Substitutions in a minibinder against CA_C1753

The target is the UPF0122 protein CA_C1753 from Clostridiaceae.

Target sequence: MEERIYLSMLLSTYGSLLTEKQVNVMRLYYDDDLSMPEIAELNNTTRQAIHDLIKRCHKMLLNYENKLKLVEKYKRNEDIKKDIKDKLYILKDKIQDKDNVQLIDEIEKDINSFSI

Starting binder sequence: SEAEEAVREARRAYEAALRRKKELQEEYEAVEAEGDEGAQEKLEEISKKQDVANAKLFKRVIEFQEAKQALKEEKRRSS

Predicted structure:
């Protein structure tokens, strides 16, 4: 499951760098959950040809991510956000002053809206 | 079923995020191709919108794949 999610994120990120046929086949596989034989029938080709195409696209997507690291950057930012929110939770548990609790809530809202 | 509706909703949100990303890329390329003096400021503004759209797209990908898995698990228990 995690591997399928990861490859779907790569496809969504880097799909513009693939041909239209490659993207269509990859979306049938990852978005529509078609089997390779079903995709082969739709494309009037063999299961092996679809398997080879998907395998090549996996390698291309992994190469783009190795160089550009856009998915890795997103995951790192989410880890940082979680760490900050965990620390804010601990701090909020120790504070009784209403104004400071509200400030903590505002900081958490800002972190939730932060992208990149 | 409730799970099937969740998949349809998550798919719609995912496809909307894909379209938004594509629109922003097209806008970026159009401004870049013009290359006039004000283009750099416009490109920076579009780039900020692209960052937000990419983060949203990642969230939608996760939600869509998880919704499909939940439906698959529901059907396995029912069979």
């Amino acid at each position: 499951m995690e591997e399928r999610i990861y490859l779907s994120m790569l496809l969504s990120t880097y799909g513009s760098l693939l041909t239209e046929k490659q993207v269509n086949v990859m979306r049938l596989y990852y978005d529509d959950d078609l089997s390779m034989p079903e995709i082969a029938e739709l494309n009037n080709t063999t299961r092996q040809a679809i398997h080879d195409l998907i395998k090549r696209c996996h390698k291309m997507l992994l190469n783009y991510e190795n160089k550009l690291k856009l998915v890795e950057k997103y995951k790192r930012n989410e880890d940082i956000k979680k760490d900050i929110k965990d620390k804010l939770y601990i701090l909020k548990d120790k504070i009784q002053d209403k104004d400071n609790v509200q400030l903590i809530d505002e900081i958490e809202k800002d972190i939730n809206s932060f992208s990149i | 079923s409730e799970a099937e509706e969740a998949v349809r909703e998550a798919r719609r949100a995912y496809e909307a995020a894909l379209r938004r990303k594509k629109e922003l890329q097209e806008e970026y390329e159009a401004v870049e191709a013009e290359g006039d003096e004000g283009a750099q400021e416009k490109l920076e503004e579009i780039s900020k919108k692209q960052d937000v759209a990419n983060a949203k797209l990642f969230k939608r990908v996760i939600e869509f794949q998880e919704a499909k898995q939940a439906l698959k698990e529901e059907k396995r228990r029912s069979s």

Every structure and every verdict on binding here comes from computation, not from experiment.

The first variant is L18M/A55I. Leu18, on the binder's first helix, rests against target Ser12, and Ala55, on its second helix, grazes target Tyr74 and Ser115. Predicted binding is reduced. Ile55 sits more fully against both its neighbours, but Met18 leaves Ser12 and only brushes target Arg27, while binder Lys21 trades its packing against target Thr13 for a hydrogen bond to the Ser12 backbone. The losses along the first helix may outweigh the gains.

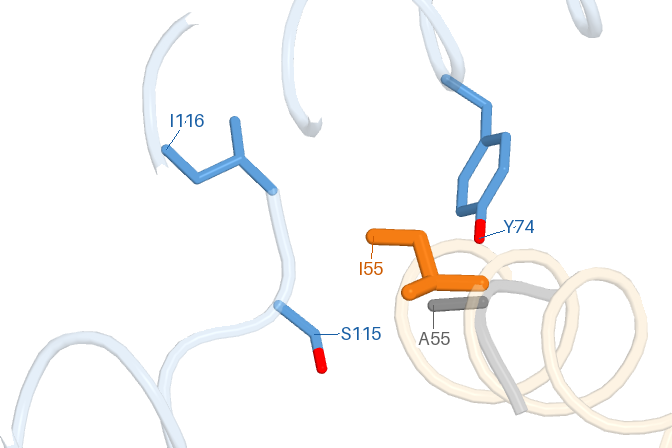
A55I, with the old side chain in gray, the new one in orange, and target Tyr74, Ser115 and Ile116 in blue. Each close-up shows one of several predicted models, with close polar atoms joined by dashes; the text counts only contacts that most of the models share.

F64N/Q69M changes two residues on the second helix: Phe64, which lies against target Asp31, and Gln69, which meets target Met1. The pair is predicted to diminish binding sharply. The model cannot place the binder reliably, so there are no new contacts to read. Losing the broad aromatic surface is a plausible cause, though this variant cannot separate the two substitutions.

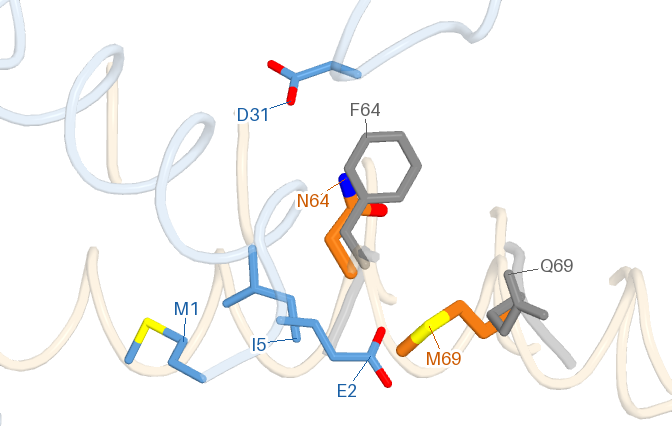
F64N/Q69M with target Met1, Glu2, Ile5 and Asp31.

N54L replaces a second-helix asparagine that has no consistent contact with the target. It is predicted to be very damaging, and no dependable binding geometry emerges. With no steady interaction to lose, the contacts do not explain this.

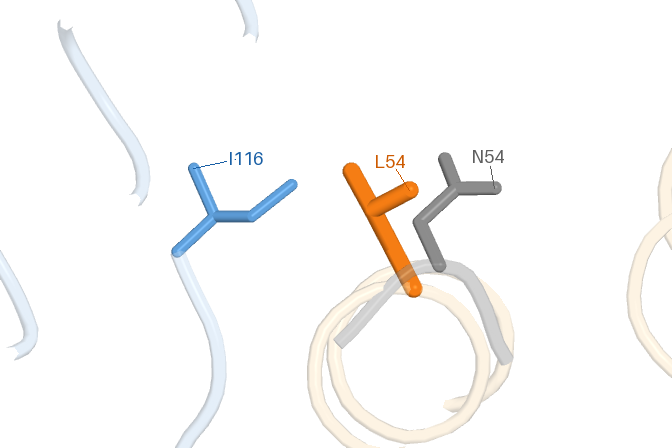
N54L with target Ile116.

F58V shrinks a second-helix ring that nestles among target Met9, Thr13, Val71 and Tyr74. By the model, this variant is far less likely to bind, and its placement is uncertain. A short, beta-branched valine probably cannot reach far enough into this largely hydrophobic patch.

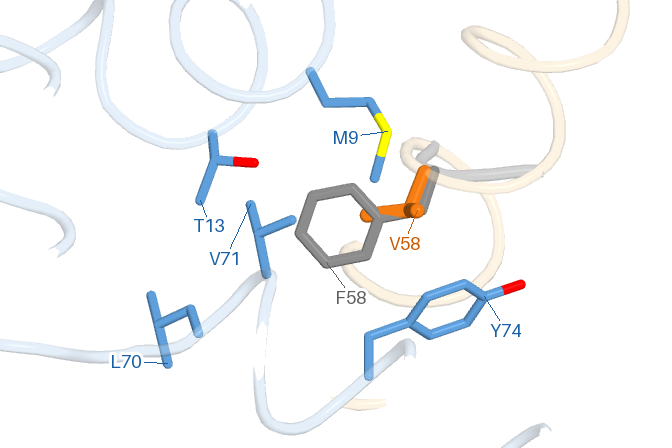
F58V with target Met9, Thr13, Leu70, Val71 and Tyr74.

In K59Y/V61N, the original lysine only skims target Tyr74, whereas the valine fits against target Ser8 and Met9. Predicted binding is greatly reduced, and the complex is poorly defined. Putting a polar amide against the methionine could be costly, although the new tyrosine may contribute.

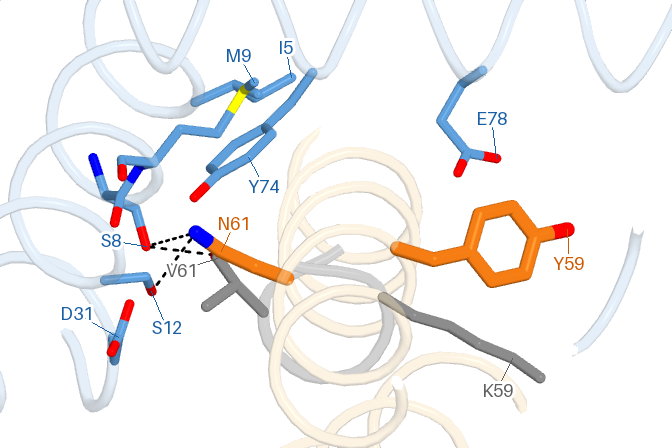
K59Y/V61N with target residues including Ser8, Met9 and Tyr74.

L57M/I62Q/Q69L runs along the second helix, where Leu57 contacts target Ser12, Ile62 lightly touches target Ile5, Met9 and Tyr74, and Gln69 meets target Met1. The combination is predicted to diminish binding, so the starting design stays. Met57 keeps Ser12 and Gln62 settles against Met9, but Leu69 hardly reaches Met1, and binder Lys21 again loses its packing with target Thr13. Those two losses may account for the decline.

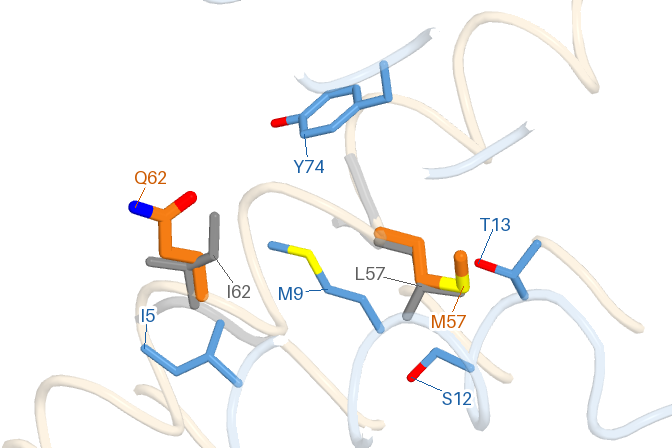
L57M/I62Q with target Ile5, Met9, Ser12, Thr13 and Tyr74.

N54L/E66K revisits the unengaged Asn54 and reverses the charge of binder Glu66, which grazes target Ile5. Predicted binding is improved, and this becomes the best design so far. Leu54 now lies against target Leu70 and Ile116, a good hydrophobic match, while Lys66 has no consistent partner. Since N54L alone fares so badly, E66K makes the difference in this background, though direct contacts do not show how. Perhaps a positive charge better suits the target's nearby N-terminus, which carries Glu2 and Glu3.

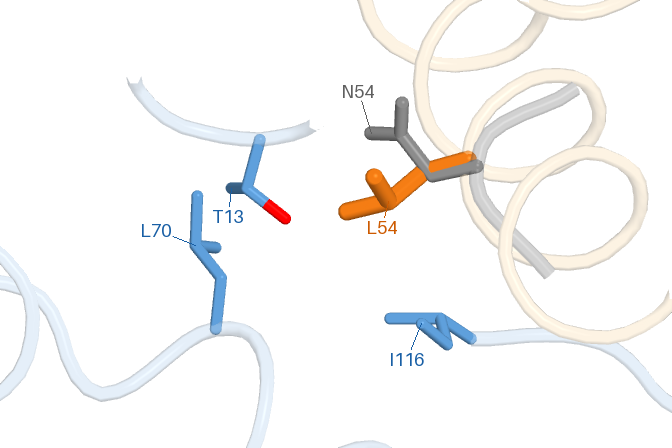
N54L with target Thr13, Leu70 and Ile116.

V52F/L54W enlarges both binder Val52, at the fringe of target Ser115, and the new Leu54, against target Leu70 and Ile116. The model finds this variant less likely to bind. Phe52 remains marginal, and Trp54 gives up both hydrophobic partners for target Thr13. The indole may be too bulky for the site, and a salt bridge gained between binder Glu15 and target Arg27 comes with binder Arg11 approaching that same positive charge.

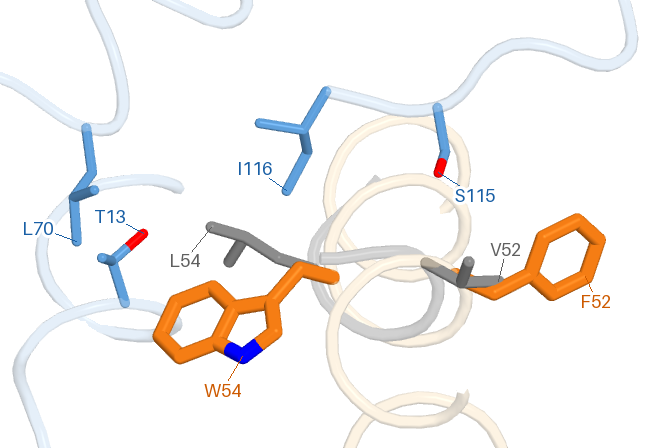
V52F/L54W with target Thr13, Leu70, Ser115 and Ile116.

A55N alters an alanine that makes only glancing contact with target Tyr74, Ser115 and Ile116. It is predicted to boost binding and is carried forward. Asn55 fits against Tyr74 and Ser115, probably filling space the methyl group leaves open. Elsewhere, binder Phe58 picks up target Leu70 and binder Glu15 pairs with target Arg27, although binder Arg11 nears that arginine, and both Arg11 and binder Tyr14 lose a hydrogen bond. Some of the benefit may therefore come from a small resettling of the interface.

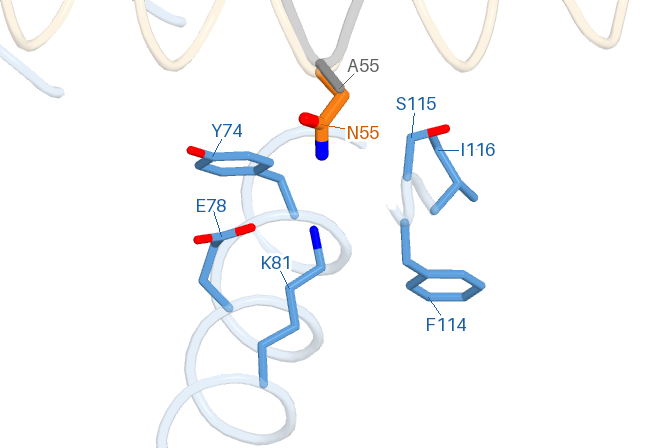
A55N with target residues including Tyr74, Ser115 and Ile116.

Next is Q25L/F58L/Q69M. Gln25, on the first helix, has no lasting contact, Phe58 now sits among target Met9, Leu70, Val71 and Tyr74, and Gln69 touches target Met1. Together they are predicted to be advantageous, and all three substitutions enter the best design so far. Leu25 just reaches target Ser16, Leu58 retains Met9 and Tyr74, Met69 spans target Met1 and Ile5, and binder Leu54 gains target Thr13. Leucine at 58 apparently has the reach that valine lacks, and methionine suits its nonpolar neighbours, but no single substitution can take the credit.

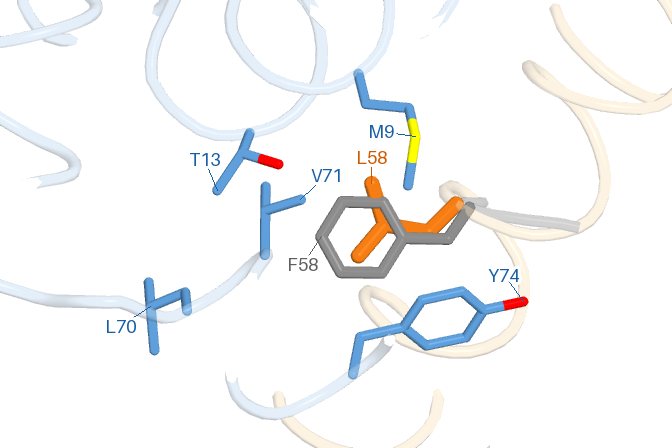
F58L with target Met9, Thr13, Leu70, Val71 and Tyr74.

L25V/K66E/K68L shortens Leu25, near target Ser16, and removes two lysines. Lys66 by now leans on target Ile5, while Lys68 forms a salt bridge with target Asp33 and hydrogen bonds to the backbone of target Tyr30 and Asp31. Predicted binding is severely reduced, with no trustworthy arrangement of the two chains. Leucine cannot supply the polar interactions of Lys68, and glutamate restores the negative charge at 66, so either loss of lysine could be responsible.

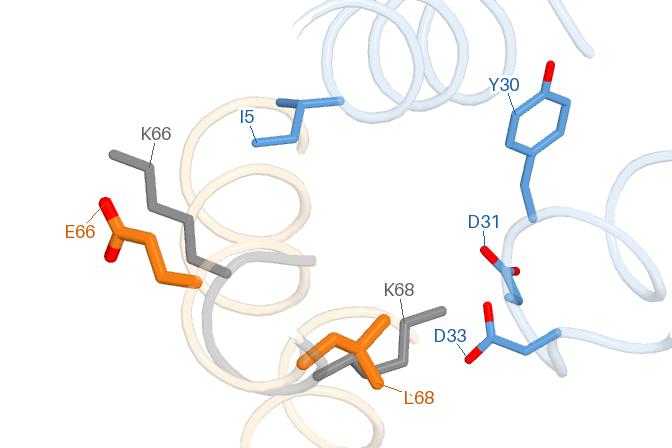
K66E/K68L on superimposed binders, with target Ile5, Tyr30, Asp31 and Asp33.

F64N now comes alone, removing the ring that covers target Asp31. It is predicted to be highly damaging, and the binder finds no well-defined position. This time the effect belongs to one substitution. Although the partner is charged, what seems to count here is a broad packing surface, which a small amide does not offer.

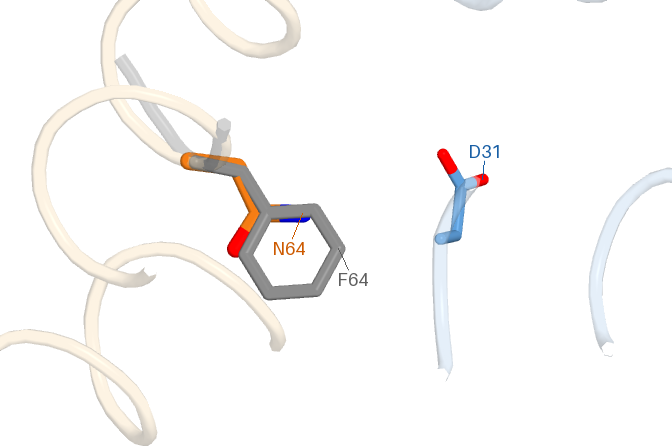
F64N with target Asp31.

E15D/L54F/N55H involves the glutamate paired with target Arg27, the leucine against target Thr13 and Leu70, and the asparagine against target Tyr74 and Ser115. Predicted binding is essentially unchanged, and the variant is not kept. All those contacts survive, and His55 adds hydrogen bonds to target Glu78 and Lys81. Binder Tyr14 and Lys21 gain hydrogen bonds to target Ser12, while Lys21 loses its Thr13 packing. The extra polar bonds may do little more than repay the cost of displacing water.

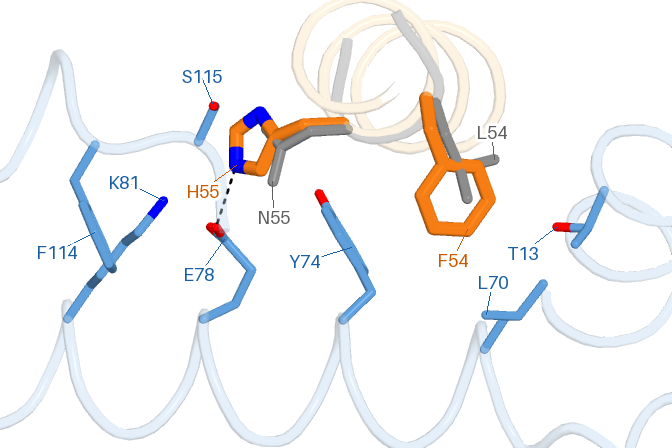
L54F/N55H with target residues including Thr13, Leu70, Tyr74, Glu78 and Lys81.

In R11K/L57T, the original arginine pairs with target Asp32 while lying close to the like charge of target Arg27, and the leucine rests on target Ser12. The substitutions are predicted to be tolerated, without a gain that would carry them forward. Lys11 keeps the salt bridge and avoids Arg27, but Thr57 scarcely reaches Ser12. Binder Tyr14, Leu18 and Lys21 all gain contact with Ser12, as Tyr14 releases target Asp31 and Lys21 loses its packing with target Thr13. Gains and losses plausibly cancel.

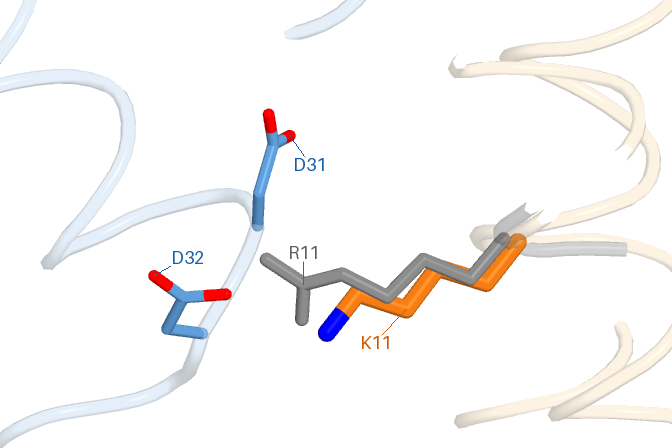
R11K with target Asp31 and Asp32.

K21H replaces the first-helix lysine that lies along target Thr13 and hydrogen bonds to its backbone. By the model, binding becomes much less likely. The binder docks differently, with His21 bonding to the backbone of target Leu17 and engaging target Tyr64 through both packing and a hydrogen bond. The length and flexible reach of lysine probably help to hold the original arrangement.

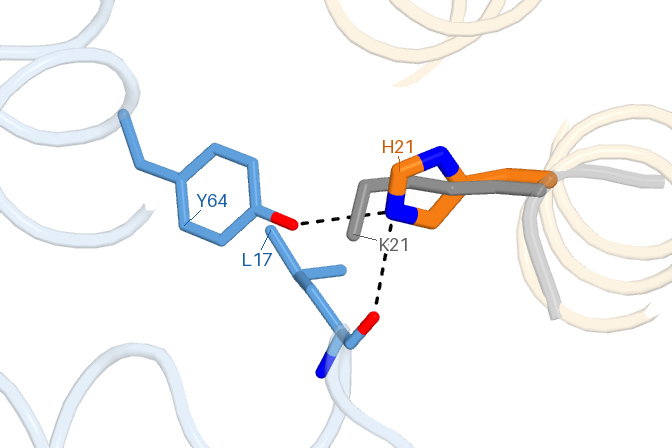
K21H on superimposed binders, with target Leu17 and Tyr64.

V61H/Q65L changes the valine against target Ser8 and Met9 and, one turn along, the glutamine that hydrogen bonds to Ser8 and the backbone of target Tyr30. This is predicted to diminish binding greatly. His61 makes hydrogen bonds to target Ser12, Asp31 and the Ser8 backbone but loses Met9, and Leu65 exchanges the glutamine's bonds for contact with target Ile5. Binder Lys21 and Lys66 also lose their packing. The site appears to prefer the original order, nonpolar at 61 and polar at 65.

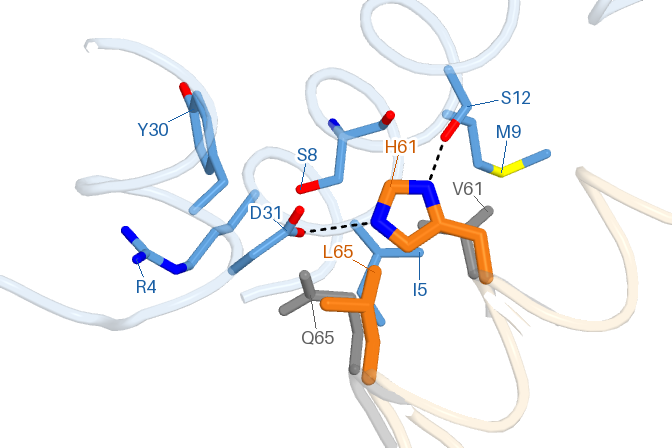
V61H/Q65L with target residues including Ile5, Ser8, Met9, Ser12, Tyr30 and Asp31.

D51N/L54I neutralizes an aspartate at the edge of target Ile116 and reshapes the leucine that meets target Thr13 and Leu70. Predicted binding stays about the same, so the best design so far stands. Asn51 brushes target Ser115, Ile54 has no persistent contact, and binder Glu15 comes near the like charge of target Asp31. The packing at 54 thus seems dispensable in this background.

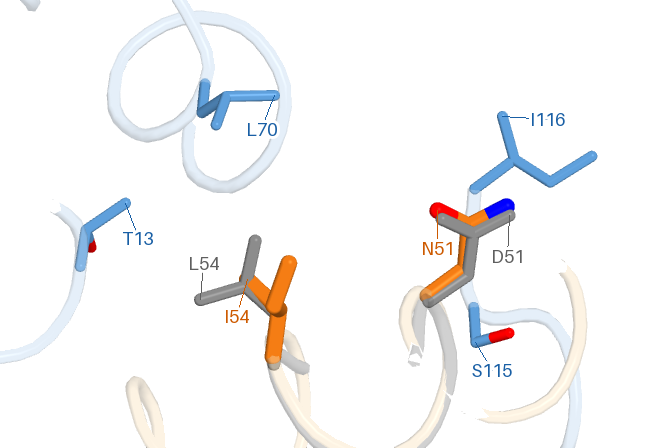
D51N/L54I with target Thr13, Leu70, Ser115 and Ile116.

Y14H/N55L/V61W spans both helices. Tyr14 lies against target Asp31 and hydrogen bonds to it, Asn55 contacts target Tyr74 and Ser115, and Val61 contacts target Ser8 and Met9. Predicted binding is drastically reduced. The binder moves to another surface, with Leu55 among target Leu91, Asn100, Leu103, Ile104 and Ile107, Trp61 against target Ile80 and Ile84, and His14 unengaged. Tryptophan may overfill the original site while the added hydrophobic surface favors the other one, but the three effects cannot be separated.

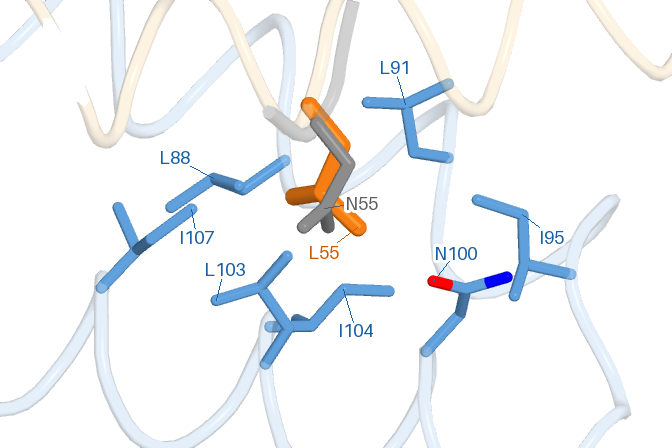
N55L on superimposed binders, with target residues including Leu91, Asn100, Leu103, Ile104 and Ile107.

The best design overall carries Q25L/N54L/A55N/F58L/E66K/Q69M. Its predicted binding is greatly improved over the start, and its interface is modelled with confidence.

Final binder sequence: SEAEEAVREARRAYEAALRRKKELLEEYEAVEAEGDEGAQEKLEEISKKQDVALNKLLKRVIEFQKAKMALKEEKRRSS

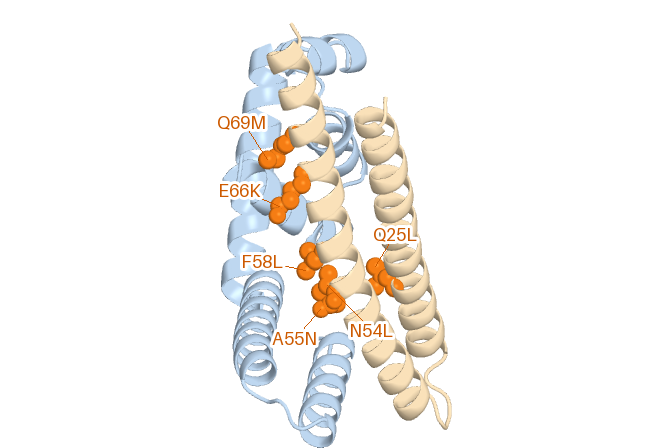
The whole final complex, with the target in pale blue, the binder in pale orange, and side chains that differ from the start as orange spheres.

Against this target, the predictions favor a second helix with a fitted nonpolar face: leucine at 58 reaching target Met9 and Tyr74, a compact valine at 61 against target Ser8 and Met9, and phenylalanine at 64 over target Asp31. Asparagine at 55 does better than alanine beside target Tyr74 and Ser115, lysine at 66 does better than glutamate when Leu54 is present, and methionine at 69, against target Met1 and Ile5, belongs to a favorable combination. Around that face, the favored design keeps polar anchors from binder Lys21 to target Thr13, Gln65 to target Ser8 and Tyr30, and Lys68 to target Asp33 and the nearby backbone.

The model allows some latitude, at least in the combinations tried: either positive residue at binder position 11, either acidic residue at 15, leucine, isoleucine or phenylalanine at 54, and histidine at 55. It most clearly disfavors valine at 58, asparagine at 64 and histidine at 21. Variants with several substitutions also argue against polar or bulky residues at 61, tryptophan at 54, and leucine in place of the anchors at 65 and 68. Added hydrogen bonds or hydrophobic contacts are no guarantee of better predicted binding, especially when they displace the existing fit.